# A helical minibinder against a strand tryptophan of an NTR domain

A tryptophan, with its broad indole ring, sat on a strand of the target, near an aspartate and a histidine. The target was an NTR domain-containing protein from the fish Sinocyclocheilus, possibly only one domain of it, and the binder was a helical protein of 87 residues. All structures and binding outcomes described here were computed, not measured.

Target sequence: NQCVFLAEAIMMSRHDLVNKYVFSSAYRVKLISVSQSHYDQYEMGIVQVIKEGTSTRNEKRMFLSHASCRTGLGLRVGQDYLIIGPITDVWHAGSTYVYTLGKDTWVEHWPSESECGAGSTLKVKCGELKSFAQALTKSGCQT

Starting binder: MSERERRKEEIRKRIAELASDLKKRVDDPYVKFRAEILVYLLADQIEAEPDNEKLVEMLRDQRSRETNEDLKDLMERIIDVLLEIKQ

This is the structural model for those sequences.
């Protein structure tokens, strides 16, 4: 089993992950489609750029992972996620950017607006995610 | 098979051998995975890009951002192959 990033990323706070590396990226994404070939290929729509780590403005971006990480990641089409990772996990080839979900990548489900409603057990998490995104977007973590 | 196609195949073969050698030397499964991804993406780029010099420049840029010494060495050796089989 070569999927080590789930264990390491879970132990860090969102702010710690962004600040761990001089160059990092953070996005709210929506999973559009999955292709399971030599590697699992996740087509992600960029819902919100929290911290841009690349020069691309592409609204859809490709994320690759080892197939052994499939069950642990548990990503579902149509769901939103927070993804934080170092820029060293990104490959730039021509006009194409390919992200890698690796040991330093944080992947966290971002609940829908209905799941965040009043009385929900997820309301605190939803507030934390929103506050994190607003703070980082407004201030720019690396200036 | 054309001479250009033969050169592309030789480059792909040598790149695969370099990545295989790295995978035998390192224990970190994530480093192995990243080496595999590099070879996978380069195979597509070699097919699409006829100019080895552009591939070299891409790799130099990628290497400048890399922090893992084994992956940096792999990229340097791949650059050497591209410069050797340039024609």
């Amino acid at each position: 089993n070569q999927c080590v990033f789930l264990a390491e990323a879970i132990m860090m706070s969102r702010h710690d992950l962004v600040n761990k590396y001089v160059f990092s990226s953070a996005y709210r994404v929506k999973l559009i489609s999955v292709s399971q070939s030599h590697y699992d290929q996740y087509e992600m729509g960029i819902v919100q750029v929290i911290k841009e780590g690349t020069s691309t403005r592409n609204e859809k971006r490709m994320f690759l992972s080892h197939a052994s990480c499939r069950t642990g990641l548990g990503l579902r089409v149509g769901q939103d996620y927070l993804i934080i990772g170092p820029i060293t996990d990104v490959w730039h080839a021509g006009s194409t950017y390919v992200y890698t979900l690796g040991k330093d990548t944080w992947v966290e489900h971002w609940p829908s607006e209905s799941e965040c409603g009043a009385g929900s057990t997820l309301k605190v998490k939803c507030g934390e995610l929103k506050s994190f995104a607003q703070a980082l977007t407004k201030s720019g973590c690396q200036t | 098979m054309s001479e250009r196609e033969r050169r592309k195949e030789e480059i792909r073969k040598r790149i695969a051998e370099l990545a295989s050698d790295l995978k035998k030397r390192v224990d970190d499964p994530y480093v192995k995975f990243r080496a595999e991804i590099l070879v996978y993406l380069l195979a597509d780029q070699i097919e699409a890009e006829p100019d080895n010099e552009k591939l070299v420049e891409m790799l130099r840029d990628q290497r400048s951002r890399e922090t893992n010494e084994d992956l940096k060495d792999l990229m340097e050796r791949i650059i050497d192959v591209l410069l050797e089989i340039k024609q």

Each variant was built on the baseline, the best design up to that point. Mutated residues belong to the binder, and the partners they touch belong to the target.

## The Trp91 strand and its approaches

The first variant combined Met58→Asn and Gln62→Asp on helix 3. Met58 had grazed His92 and Ala93, while Gln62 had rested on Trp91 and hydrogen-bonded to the Val90 backbone. Judged against the starting design, the pair conferred improved predicted binding and became the baseline. Asn58 bonded to His92 and the Gly94 backbone, Asp62 to the His92 backbone, and the binder's Asp61 also engaged His92. Short polar side chains apparently suited this strand edge, though neither mutation was tested alone.

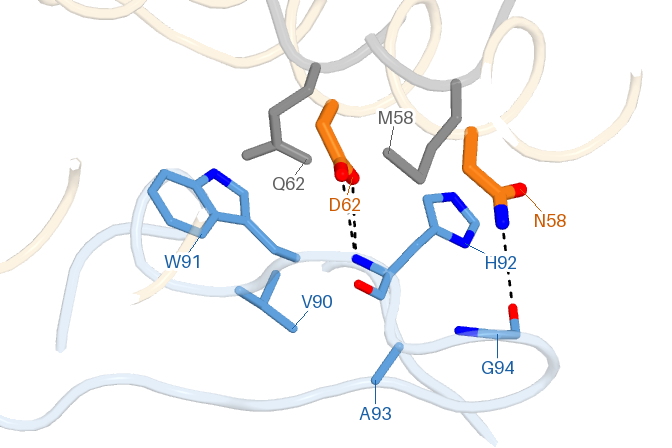
Gln62→Asp and Met58→Asn beside target Val90 to Gly94, with old side chains gray, new ones orange and target residues blue. Dashes in these pictures mark polar contacts in a single prediction; the text follows the consensus of the predictions, so the two can differ.

Arg34→Gln, on helix 2, came with Asp61→Asn. Arg34 had formed a salt bridge with Asp89, bonded to the Thr88 backbone and lain against Trp91 and Thr100; Asp61 had bonded to His92. For predicted binding, the combination was severely detrimental. Gln34 made hydrogen bonds to Asp89, Trp91 and Thr100, but the salt bridge was gone, and Asn61 no longer bonded to His92. Either lost charge could have been responsible.

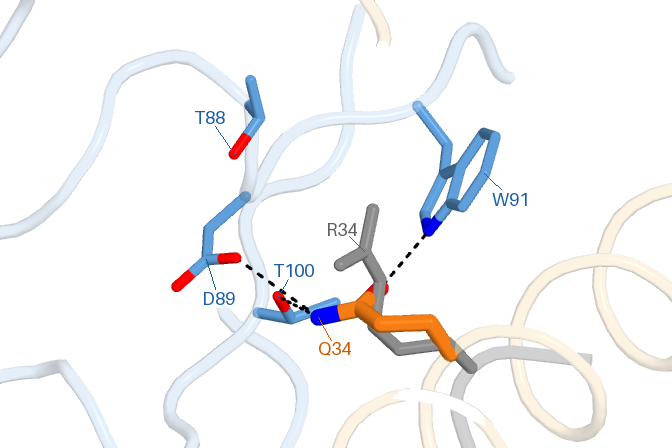
Arg34→Gln among target Thr88, Asp89, Trp91 and Thr100.

Tyr30→His was paired with Asn58→Gln. Tyr30, on helix 2, had touched Gln2, Gly102 and Lys103 and bonded to Asp89, while Asn58 had held His92 and Gly94. In the model, these mutations seemed unfavorable to binding. His30 reached only Lys103, and the binder's Phe33 and Arg34 left Thr100, whereas Gln58 kept both its partners. The contacts did not establish which mutation was costly.

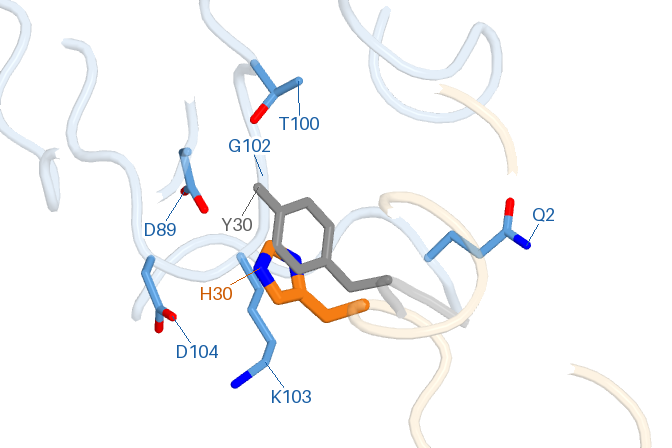
Tyr30→His near target Gln2, Asp89, Gly102 and Lys103.

Tyr30→Phe removed the hydroxyl facing Asp89, and Asp62→Gly removed a side chain lying against Trp91 and His92. With both mutations, affinity was expected to fall sharply. No reliable complex emerged. Glycine offers little packing surface and tends to destabilize helices, which was a plausible but unproven cause.

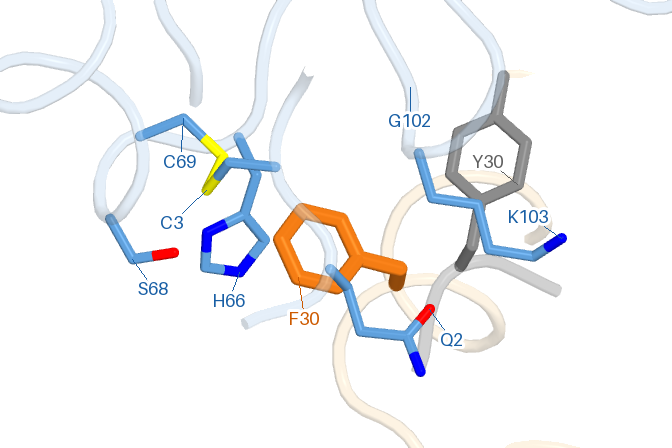
Tyr30→Phe with target Gln2, His66, Gly102 and Lys103.

Leu38→Phe and Leu41→Ala altered two helix 2 leucines that covered Trp91, the second also touching Val98. Engineered into the baseline, they loosened predicted binding. Phe38 still met the indole, but Ala41 retained only Val98, and the binder's Asn58 lost its bond to His92. The exchange of bulk may have fitted the tryptophan less well.

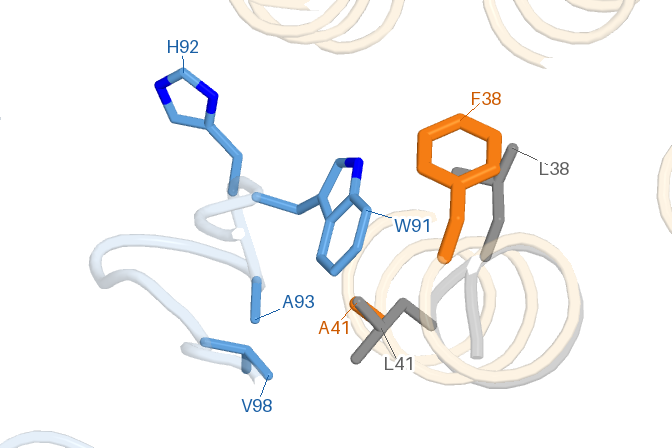
Leu41→Ala and Leu38→Phe around target Trp91 and Val98.

## The Ile87 to Val90 turn

Tyr30→Arg, Arg34→Val, Asn58→Asp and Arg65→His were made together. The first three replaced partners of Lys103, Asp89 and His92, respectively; Arg65, on helix 3, had leaned on Ile87 and bonded to the Val90 backbone. The calculations suggested that this binder might well bind far less avidly. It found no dependable position on the target. Valine could not form the Asp89 salt bridge, but four simultaneous mutations obscured the cause.

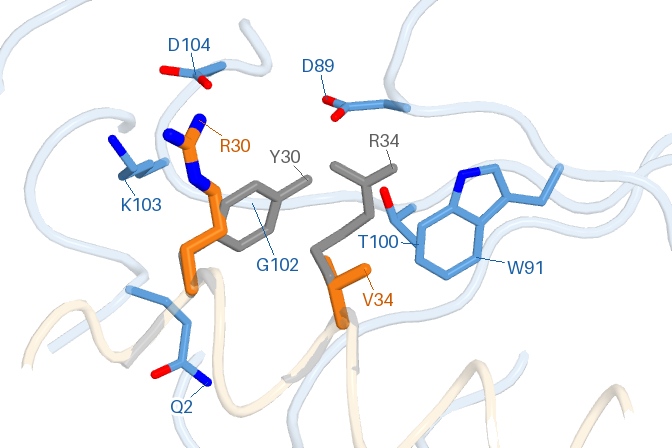
Tyr30→Arg and Arg34→Val, laid onto the earlier design's pose, near target Asp89, Trp91 and Lys103.

Another variant carried Arg34→Leu, Glu36→Ala, Asp61→Glu and Arg65→Tyr. Glu36 had only brushed Tyr39, while the other three had bonded to Asp89, His92 and the Val90 backbone, respectively. Relative to the baseline, the set conferred greatly diminished predicted binding. Again the placement was uncertain. Losing both arginines probably left this polar stretch short of hydrogen-bond donors.

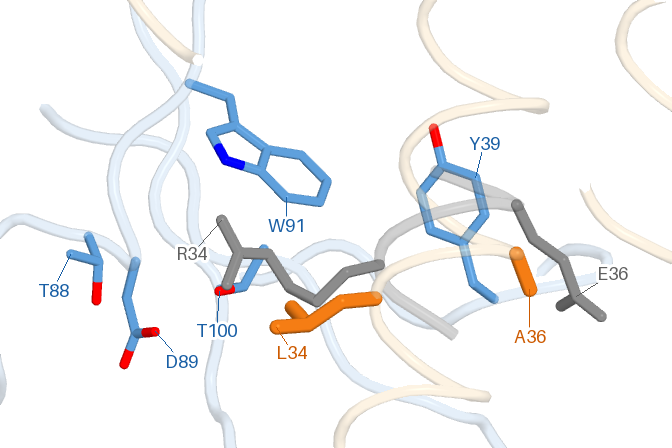
Arg34→Leu and Glu36→Ala with target Tyr39, Asp89 and Trp91.

Tyr30→Asn, Asn58→Leu, Arg65→Leu and Thr67→Ile followed. Thr67, in a binder loop, had scarcely reached Thr88; the others had bonded to Asp89, His92 and the Val90 backbone, respectively. The computed effect on binding was strongly detrimental, and no credible complex was obtained. Three new hydrocarbon side chains may have been poor partners for exposed polar groups.

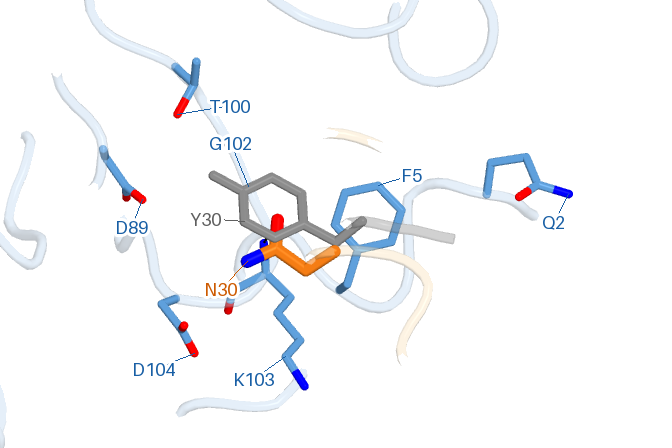
Tyr30→Asn near target Gln2, Asp89 and Lys103.

## The Lys103 loop, the Tyr39 face and the strand's tip

Tyr30→Asp replaced the ring lying against Gln2, Gly102 and Lys103, while Lys54→Thr changed a helix 3 residue with no steady partner. The pair seemed inconsequential for predicted binding and was not kept. Asp30 touched Lys103 and bonded to its backbone, perhaps offsetting the lost packing. The tyrosine and its bond to Asp89 thus appeared dispensable.

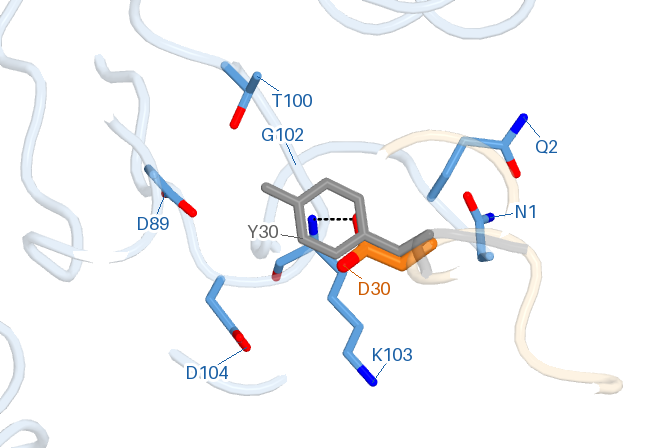
Tyr30→Asp beside target Gln2, Asp89 and Lys103.

Ile37→Leu was tested alone, at a helix 2 position nestled among Tyr39, Leu64 and Trp91. With this mutation, affinity was predicted to increase, and the variant became the baseline. Leu37 kept all those neighbors and added a hydrogen bond from its backbone to Tyr39. Moving the side-chain branch may have let the helix settle differently into this hydrophobic patch.

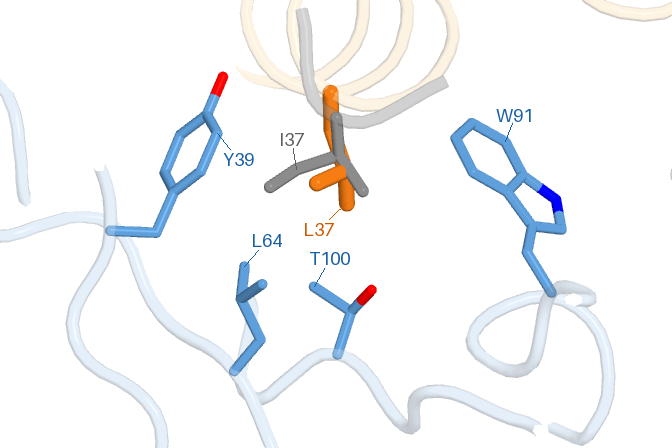
Ile37→Leu among target Tyr39, Leu64, Trp91 and Thr100.

Gln45→Met changed a helix 2 residue that had rested on Ala93 and Gly94. Introduced into the baseline, it loosened modelled binding. Met45 kept Ala93 but not Gly94, and the binder's Asn58 lost its bond to His92. The exposed backbone at the strand's tip probably suited an amide better than a thioether.

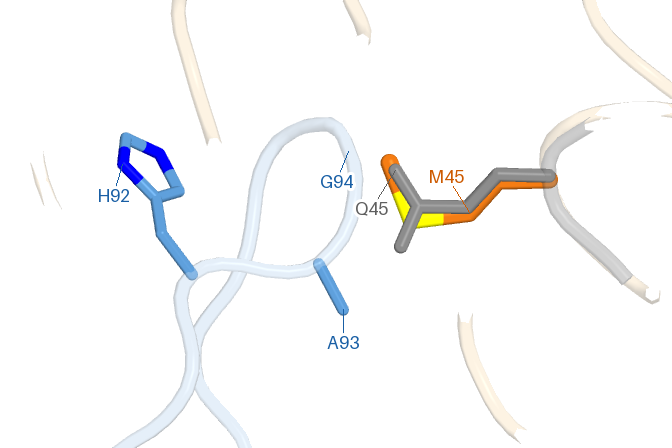
Gln45→Met beside target His92, Ala93 and Gly94.

Tyr30→Asp returned, now with Tyr40→His. Tyr30 had contacted Asp89, Gly102 and Lys103, and Tyr40, on helix 2, had lain against His38 and Tyr39. By prediction, this binder might well bind more avidly, and it became the baseline. Asp30 again bonded to the Lys103 backbone, His40 kept the tyrosine's partners, and the binder's Phe33 shifted from Tyr39 and Thr100 toward Ser68 and Cys69. Since Asp30 had earlier been part of a neutral variant, the gain may have depended on His40 or on the Leu37 background.

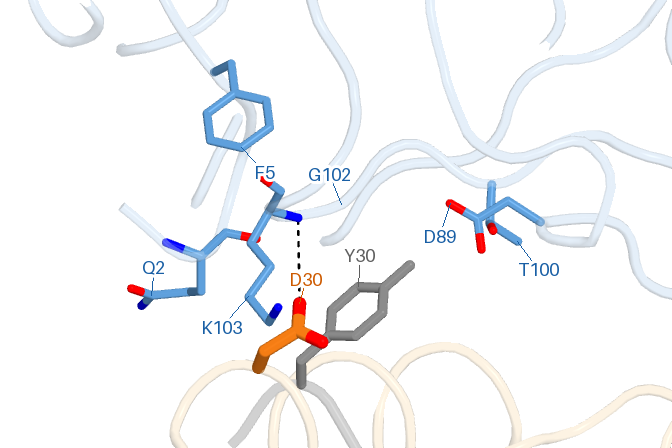
Tyr30→Asp with target Gln2, Asp89, Gly102 and Lys103.

## The rim around Gln2 and His66

Phe33→Tyr added a hydroxyl to a helix 2 ring lying on Gln2, His66, Ser68 and Cys69, while Lys54→Ala removed a glancing contact with Gly94. Compared with the baseline, they conferred no appreciable change in predicted binding and were set aside. Tyr33 bonded to Ser65 and to the backbones of His66 and Leu101. The cost of stripping water from these groups may have cancelled the benefit.

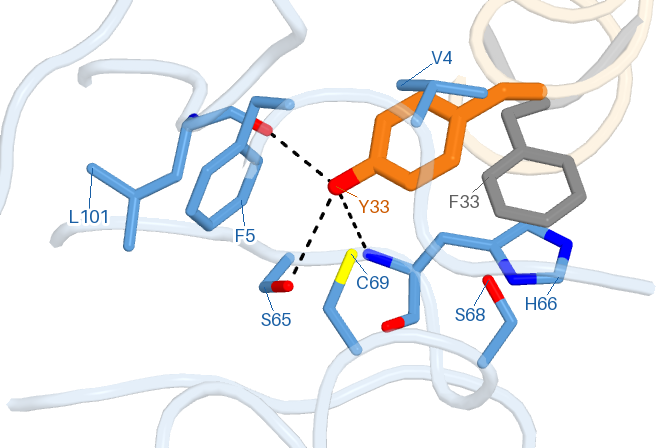
Phe33→Tyr among target Val4, Ser65, His66, Cys69 and Leu101.

Pro29→Ser altered a helix 2 contact with Gln2, and Asn58→Met restored the original residue opposite His92 and Gly94. For predicted binding, the pair was neutral, and the baseline stood. Ser29 still touched Gln2, and Met58 lay on His92 without the bond to Gly94. That bond therefore seemed inessential in this background.

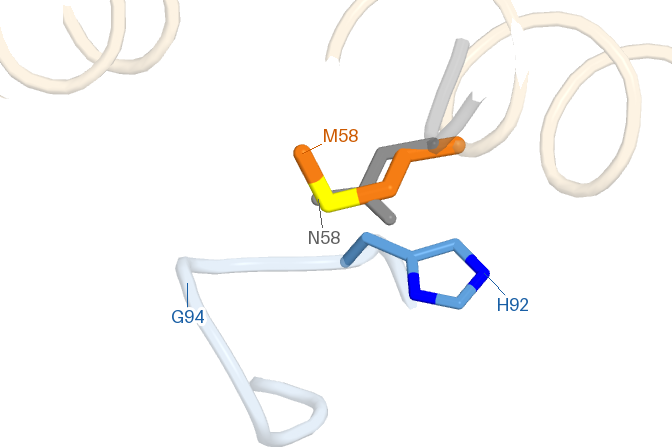
Asn58→Met beside target His92 and Gly94.

## The residues surrounding Trp91

Leu38→Tyr and Asp62→Pro changed two neighbors of Trp91, the aspartate also having bonded to the His92 backbone. Together they appeared highly unfavorable to binding in the model. Both new residues still touched the indole, but the bond was lost, and the binder's Phe33 left Gln2, Ser68 and Cys69. Proline may have distorted helix 3, or the larger tyrosine may have crowded the interface.

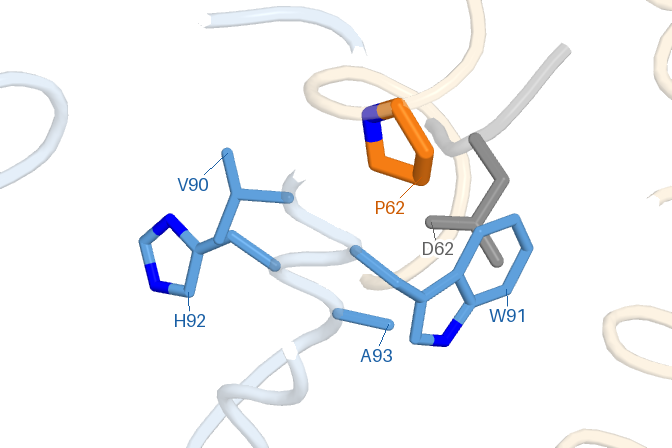
Asp62→Pro against target Val90, Trp91, His92 and Ala93.

Pro29→Gly, Arg34→Lys, Leu37→Ile and Met75→Arg were combined. Pro29 had touched Gln2, Arg34 by now bonded only to Thr100, Leu37 lay among Tyr39, Leu64, Ser65 and Trp91, and Met75, on helix 4, rested on Trp91. With these mutations, affinity was expected to rise, and the variant became the baseline. Lys34 formed a salt bridge with Asp89 and lay against Trp91, as did Arg75. Ile37 exchanged Tyr39 for His66, and Gly29 hardly reached Gln2. The recovered salt bridge was a plausible contributor, but no mutation was isolated, and the return to isoleucine suggested that leucine's earlier advantage was either context-dependent or outweighed.

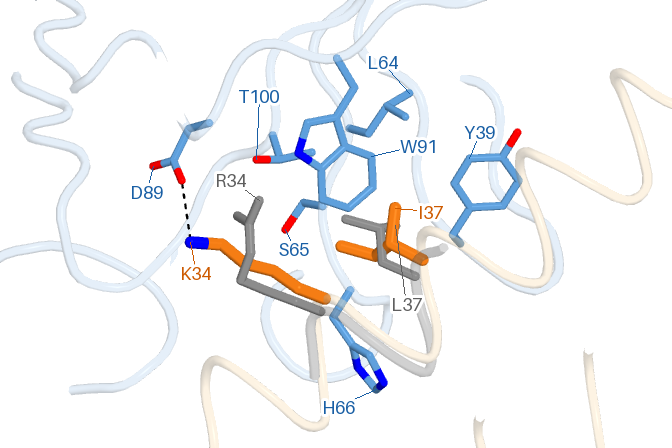
Leu37→Ile and Arg34→Lys with target Tyr39, Leu64, His66, Asp89 and Trp91.

Lys34→Thr, Gln45→His, Asn58→Leu and Asp61→Leu replaced the partner of Asp89, two residues bonded to the Gly94 backbone and one bonded to His92. Built into the baseline, they greatly loosened predicted binding and were discarded. No trustworthy arrangement was found, perhaps because so many polar anchors changed at once.

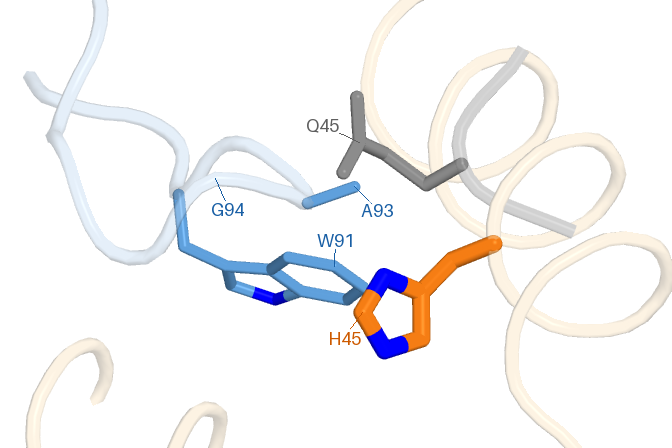
Gln45→His near target Trp91, Ala93 and Gly94.

## The interface as a whole

The best design was the baseline completed by Gly29, Lys34, Ile37 and Arg75, which also inherited Asp30, His40, Asn58 and Asp62. Its predicted binding far exceeded that of the starting design, and its interface was modelled with confidence.

Final binder: MSERERRKEEIRKRIAELASDLKKRVDDGDVKFKAEILVHLLADQIEAEPDNEKLVENLRDDRSRETNEDLKDLRERIIDVLLEIKQ

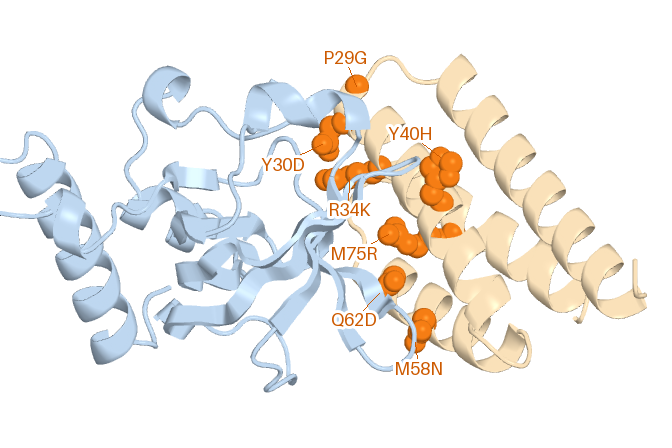
The final complex, with the target pale blue, the binder pale orange and side chains that differ from the start as orange spheres.

The predictions favored a binder that surrounded the target's Trp91 with aliphatic surface: leucine or isoleucine at binder position 37, leucine at 38, and the long stems of Lys34 and Arg75, with Leu41 alongside. They also favored a positive residue at 34, within reach of the target's Asp89, and Arg65 donating hydrogen bonds to the target backbone at Ile87 and Val90. Along the target's His92 to Gly94, the preferred binder residues were polar: Asp61, Asp62, Gln45 and, less strictly, Asn58. At the rim, the binder's Asp30 suited the target's Lys103, His40 fitted against the target's His38 and Tyr39, and position 33 accepted phenylalanine or tyrosine.

The predictions argued against methionine at binder position 45. They also disfavored variants with an uncharged residue at 34, a replacement for Asp61 or Arg65, glycine or proline at 62, or an aromatic ring at 38, although each of these was seen only alongside other mutations.